# Editing a nanobody against the RWD domain of ifkC

The target was the RWD domain of ifkC, a probable serine/threonine-protein kinase from Dictyostelium discoideum.

Target sequence: MELEALQAIFNDEFITMDPIIINRNMDTIIEGIKPIRESARFRITIKPYVGDDEKCFVSIYLVVGFPEKYPVVLPSIQVLVNKGLPQKKAIELEEKLIRESQGKIGNIMIFDLCEIAKDFLNEN

Starting nanobody: QLQLVESGGGLVQAGGSMRLSCAASRNADIAYSGWHRQAPGKQRELVAKIISGGIKYADSVKGRFTISRDNTKNTVYLQMNSLKVEDTAVYYCAAYSRDDGLLYWGQGTQVTVSS

Computed backbone of the complex, before any changes:
């Protein structure tokens, strides 16, 4: 339902990716690793607010993973630079989106996160 | 539930103009408004959209079609000028409501462009 809406809204800027699945049987040096079983993973291209006639010099990829119990459990959120944005700003945006997602637990949230990312790109 | 009703479709000669309307059944917080079309035997494709205050068009219609919105009437329009036979399709409006996080679709209106 949310995925279908995002696909229609973002069209060719929405790319499906393979979900991540990690089993509990791994030997771990890192305490606390839990099994991950995503139900969906996708990428959305985010640009500043521009019209058809404007060239876009900045864009990022928002990579999202849905755990099985999303939106009760937070999504995986990653920001990758496509062009024009310094890596330091991409990290800042990613941290901002993770913080914003915490306030939206229990609700579908990805469109709102995309809007926040667009606003961030317009300010920077 | 939000309902979308398209109107304005029909038969038009190539080179002509037509205006489609998409009326929403209630005032809602609409974050996305779009027109999509589906020609026989083809997949539905984006025609024009209004998202986050920006407007985008498919390359095939840019310069000929105009999307607009009248918030006082909860209605989205598609003005289609310089129509071509390849514009023949069923046209669907879509709206994304922030109120419930759902994308709503109209039932579609047929546009037929004759040569």
């Amino acid at each position: 339902m949310e995925l279908e809406a995002l696909q229609a809204i973002f069209n060719d800027e929405f790319i499906t990716m393979d979900p991540i699945i990690i089993n509990r049987n791994m030997d771990t040096i890192i305490e606390g690793i839990k099994p991950i079983r995503e139900s969906a993973r996708f990428r959305i291209t985010i640009k500043p607010y521009v019209g058809d006639d404007e060239k876009c010099f900045v864009s990022i990829y928002l990579v999202v993973g849905f755990p099985e119990k999303y939106p009760v459990v937070l999504p995986s959120i990653q920001v990758l630079v496509n062009k024009g944005l310094p890596q330091k700003k991409a990290i800042e945006l990613e941290e901002k989106l993770i913080r914003e997602s915490q306030g939206k637990i229990g609700n579908i949230m990805i469109f709102d996160l995309c809007e926040i990312a667009k606003d961030f790109l317009n300010e920077n | 539930q939000l309902q979308l009703v398209e109107s304005g479709g029909g038969l038009v000669q190539a080179g002509g103009s037509m205006r489609l309307s998409c009326a929403a059944s209630r005032n809602a917080d609409i974050a996305y408004s779009g027109w999509h079309r589906q020609a026989p035997g083809k997949q539905r494709e984006l025609v024009a959209k209004i998202i986050s205050g920006g407007i985008k068009y498919a390359d095939s219609v840019k310069g000929r079609f105009t999307i607009s919105r009248d918030n006082t009437k909860n209605t989205v329009y598609l003005q289609m000028n310089s129509l071509k036979v390849e514009d023949t399709a069923v046209y669907y409006c879509a709206a994304y409501s922030r109120d419930d996080g759902l994308l709503y679709w109209g039932q579609g209106t047929q546009v037929t462009v004759s040569s």

The site centred on a hydrophobic helical patch formed by target A5, A8, I9, F10 and F111, bordered by loops and charged side chains. Numbering runs sequentially along each chain rather than following an antibody scheme.

Every structure and outcome here was computed, and none was measured in an experiment. Each candidate carried edits to the reference, meaning the best binder so far, beginning with the starting nanobody.

## 1. G101R

The first candidate put arginine at CDR3 position 101, where glycine had grazed target I108. The edit was predicted to be very harmful. The binder could no longer be placed with confidence, so there were no trustworthy contacts to explain the loss.

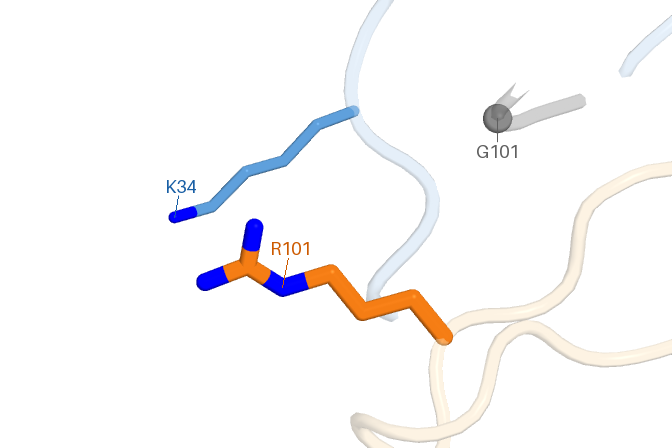
G101R with target K34, the old binder overlaid on the new pose (old side chain gray, new one orange, target residues blue). The close-ups each come from a single predicted structure, whose polar contacts are dashed; the description keeps to bonds found in a majority of the models.

## 2. A31K/Y32D/K56R

In CDR1, A31 had rested on target F111 and Y32 on target I9, while K56 in CDR2 brushed target D52. Replacing all three was predicted to be strongly harmful, and no reliable pose emerged. Two new charges facing hydrophobic surface were a plausible cause, though no edit was tested separately.

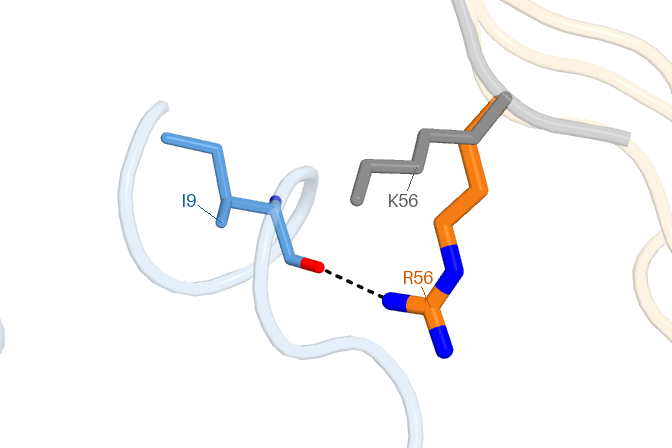
K56R with target I9, the old binder overlaid on the new pose.

## 3. Y32F/Y96V/G101M

Binder Y32 had touched target I9, Y96 in CDR3 had spanned target A5, I9 and F111, and binder G101 had just reached target I108. This combination was predicted to be harmful.

The new phenylalanine covered target A8 and I9, and the methionine covered target I108 and F111. However, the valine fell short of F111, and binder R98 lost its salt bridge to target E115. The added packing may not have made up for those losses.

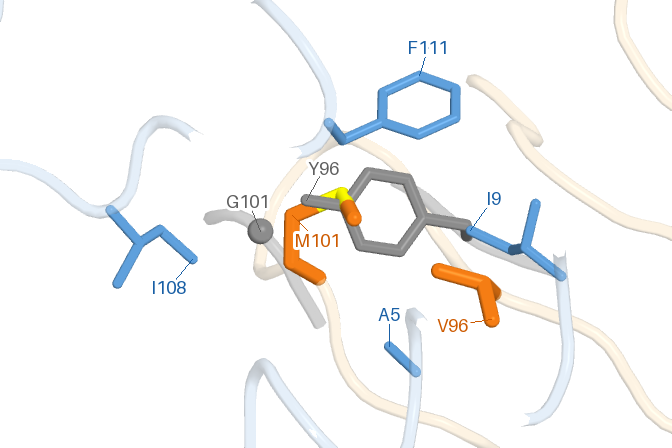
Y96V and G101M with target A5, I9, I108 and F111.

## 4. S52W/G101R

S52 in CDR2 had lain against target Y49 and hydrogen-bonded to target E115, while binder G101 skimmed target I108. Enlarging both was predicted to be severely harmful. The modelled placement was too uncertain to interpret, and since G101R had done similar damage alone, this said little about the tryptophan.

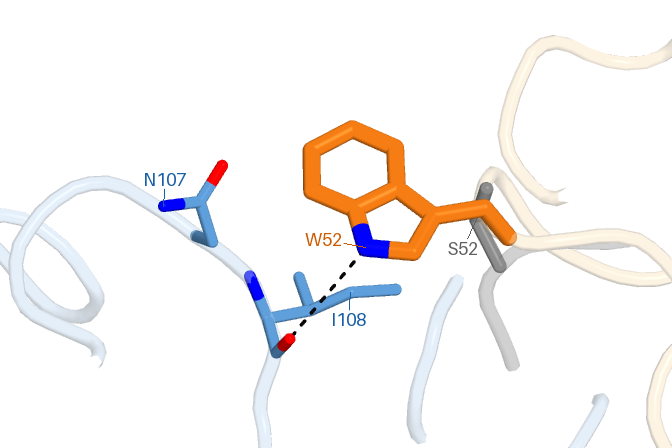
S52W with target N107 and I108, the old binder overlaid on the new pose.

## 5. L103W

Tryptophan replaced the CDR3 leucine that sat against target A5. This single edit was predicted to be very harmful and left no dependable pose. A bulky indole may have been hard to fit so close to the helix, but the contacts could not confirm that.

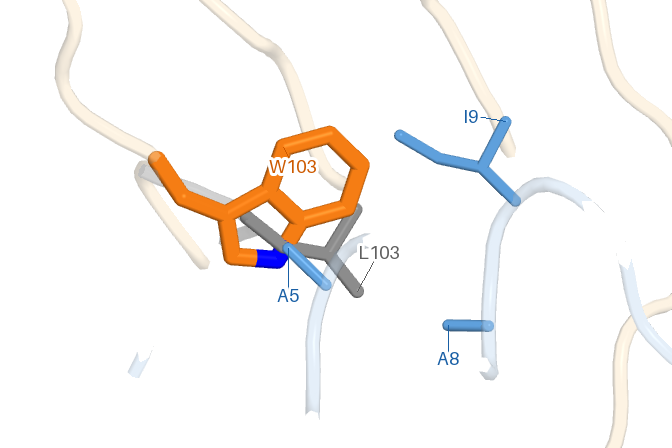
L103W with target A5, A8 and I9.

## 6. S52W/G54E/G101S

Binder S52 had contacted target Y49 and E115. Of the two binder glycines, G54 had no consistent partner and G101 only grazed target I108. Together the edits were predicted to be strongly harmful. With the complex again poorly defined, the cause remained open, and the starting nanobody stayed the reference.

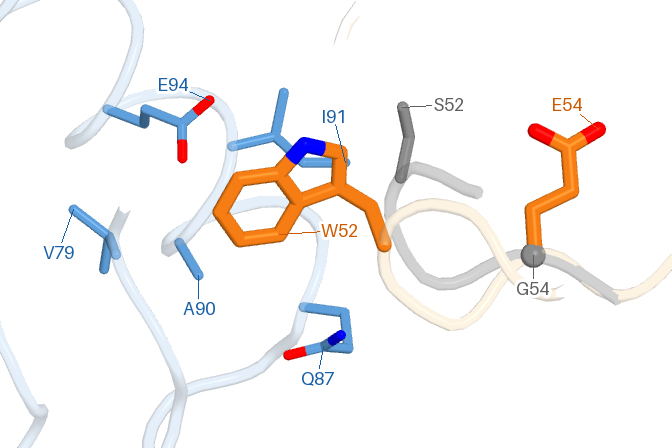
S52W and G54E with target V79, Q87, A90, I91 and E94, the old binder overlaid on the new pose.

## 7. I51L/G54E

Both edits fell in CDR2, where I51 had nestled against target F10 and F111 and G54 had made no lasting contact. The pair was predicted to be helpful, and this candidate became the reference.

Leucine kept both phenylalanine contacts and added target I9. Glutamate lay against target Y49, hydrogen-bonded to the backbone of target V50 and formed a salt bridge with target K118, although binder Y57 lost a backbone hydrogen bond to target D52. Fuller hydrophobic coverage, the new charge pair or both could have supplied the gain.

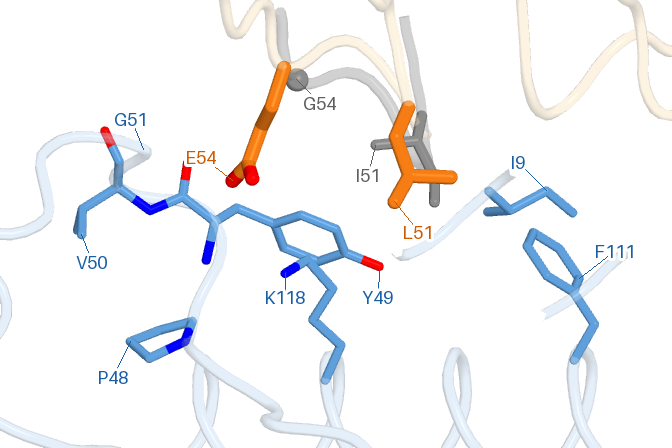
I51L and G54E with target I9, Y49, V50, F111 and K118.

## 8. S52W

In the new reference, binder S52 made only glancing contact with target Y49, F111 and E115. Tryptophan here was predicted to be helpful and was carried forward.

It settled against target F10, F111, C114, E115 and K118 and hydrogen-bonded to E115. An indole offers a broad nonpolar face and a hydrogen-bond donor, which probably suited this boundary between hydrophobic and charged surface. Candidates 4 and 6 had carried the same edit, so its benefit apparently depended on the rest of the sequence.

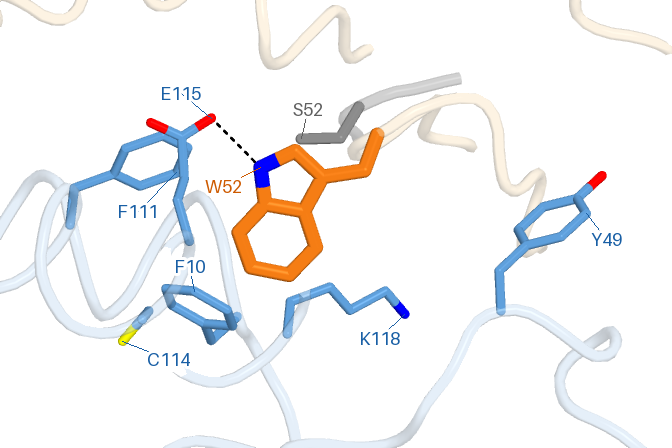
S52W with target F10, Y49, F111, C114, E115 and K118.

## 9. L51I/W52S

This candidate restored two starting residues in CDR2. L51 had covered target I9, F10 and F111, and binder W52 had reached from those phenylalanines to target K118. The reversal was predicted to be very harmful.

Isoleucine kept all three of leucine's partners, whereas serine retained only target E115, hydrogen bond included. That pointed to lost tryptophan packing as the likelier cause. It also suggested that G54E, the only remaining change from the start, was insufficient alone.

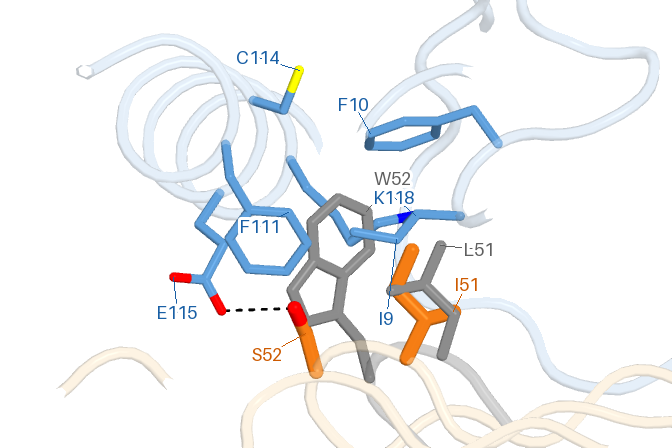
W52S and L51I with target I9, F10, F111, C114, E115 and K118.

## 10. Y32M/W52R

Binder Y32 had touched target I9 and hydrogen-bonded to the backbone of target A8, while binder W52 lay among target F10, F111, C114, E115 and K118. Exchanging both aromatics was predicted to be severely harmful.

Methionine kept the I9 contact without the hydrogen bond. Arginine turned to target Y49 and paired with target D119, and binder E54 lost its bridge to target K118. One new salt bridge seemed a poor trade for the ring's packing, though either edit could have contributed.

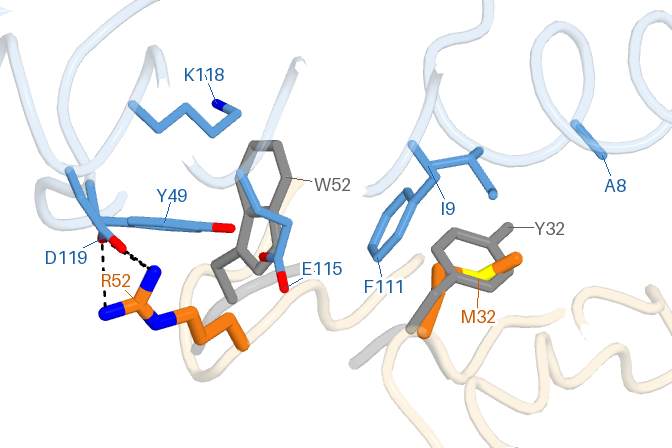
W52R and Y32M with target A8, I9, Y49, F111, E115, K118 and D119.

## 11. A31P/G101R/L102T

Binder A31 had rested on target F111. In CDR3, G101 had skimmed target I108 and L102 had no regular partner. The three edits were predicted to be helpful, and all entered the reference.

Proline kept the F111 contact, and threonine remained unengaged. Arginine lay along target I108, hydrogen-bonded to its backbone and formed a salt bridge with target D112, despite the nearby positive charge of target K104.

Those contacts offered a likely explanation, yet G101R alone had been predicted to be very harmful in the starting nanobody. Perhaps the remodelled CDR2 now held the binder where arginine could be useful, or the accompanying edits altered the loops.

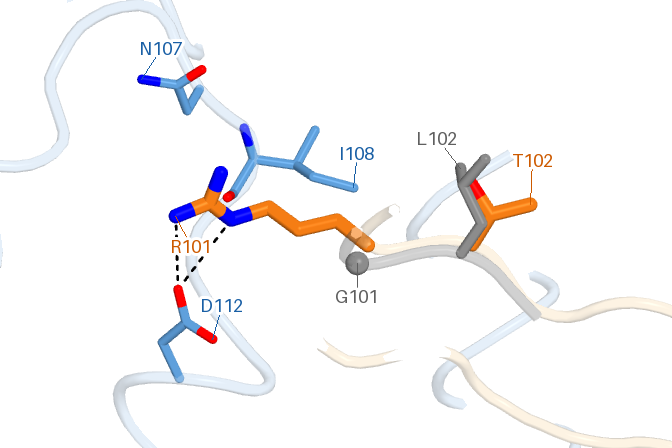
G101R and L102T with target N107, I108 and D112.

## 12. P31W/E54V/R98N

Binder P31 had touched target F111, binder E54 had engaged target Y49 and K118, and binder R98 had paired with target E115. Changing them was predicted to be strongly harmful.

Both salt bridges disappeared, leaving valine against target Y49 and V50 and asparagine scarcely reaching target D112. The new tryptophan covered target F111, D112 and E115, but binder L51 and W52 both lost F111, and W52 also lost target F10. Crowding of CDR2 may have compounded the missing charge pairs.

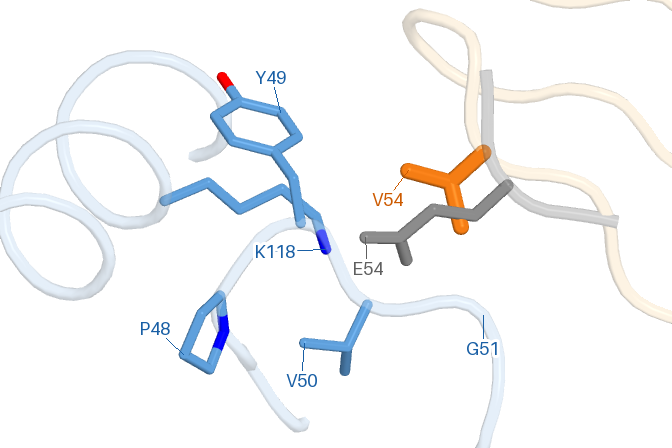
E54V with target P48, Y49, V50, G51 and K118.

## 13. K56N/Y96V

Binder K56 had formed a salt bridge with target E13 while sitting near the like-charged target K47, and binder Y96 had covered target I9 and F111. The two edits were predicted to be harmful.

Asparagine merely brushed target D52, valine kept only target I9, and binder W52 and R101 each lost a hydrogen bond. As in candidate 3, valine seemed too short to reach target F111, although neither candidate isolated that edit.

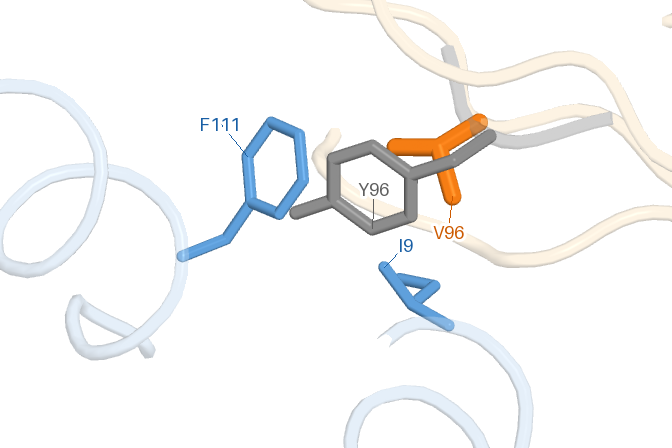
Y96V with target I9 and F111.

## 14. S97V/D99S/T102V

These edits changed three CDR3 residues that had no persistent contact with the target. They were predicted to be harmless but brought no clear gain, so the reference was kept.

None of the replacements engaged the target either, which probably explained the tolerance. Elsewhere, binder K56 switched its salt bridge from target E13 to target D12.

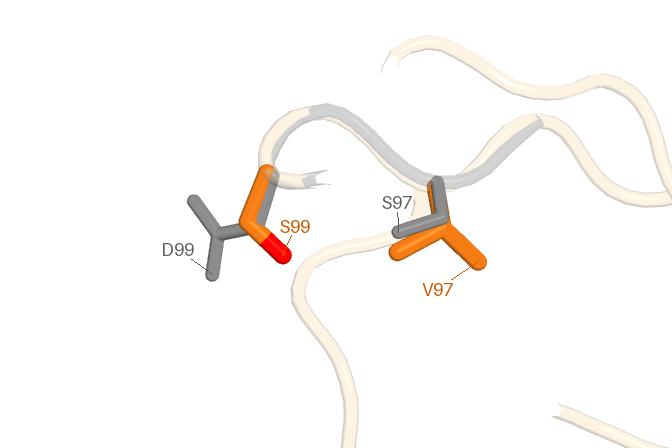
S97V and D99S, with no target residue close enough to draw.

## The final design

The best design was candidate 11, which carried A31P/I51L/S52W/G54E/G101R/L102T. Its interface was confidently modelled and was predicted to be far better than that of the starting nanobody.

Final sequence: QLQLVESGGGLVQAGGSMRLSCAASRNADIPYSGWHRQAPGKQRELVAKILWGEIKYADSVKGRFTISRDNTKNTVYLQMNSLKVEDTAVYYCAAYSRDDRTLYWGQGTQVTVSS

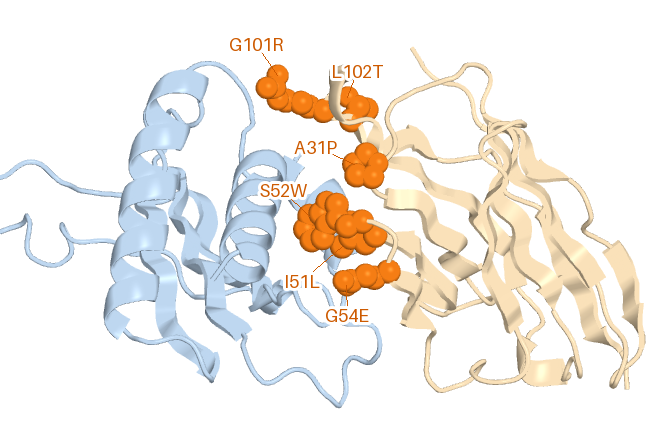
The whole final complex, with the target pale blue, the binder pale orange and side chains that differ from the start as orange spheres.

## What this target wants from a binder

The predictions favored broad hydrophobic coverage of target I9, F10 and F111. Tryptophan at binder position 52 had the clearest support, once L51 and E54 were present. Around it, the preferred binder had an aliphatic side chain at 51, a compact one at 31 and tyrosines at 32 and 96, with leucine at 103 against target A5.

At the rim, the models favored complementary charges: binder E54 with target K118, binder K56 with target E13, binder R98 with target E115 and binder R101 with target D112. Support for these pairs came from combined edits, and R101 was favorable only in the later sequence context.

The predictions argued against serine or arginine at binder position 52 and tryptophan at 103. Combinations that charged 31 and 32, put a bulky ring at 31, shortened 96 or removed rim salt bridges also fared poorly. Binder positions 97, 99 and 102 tolerated the changes tried.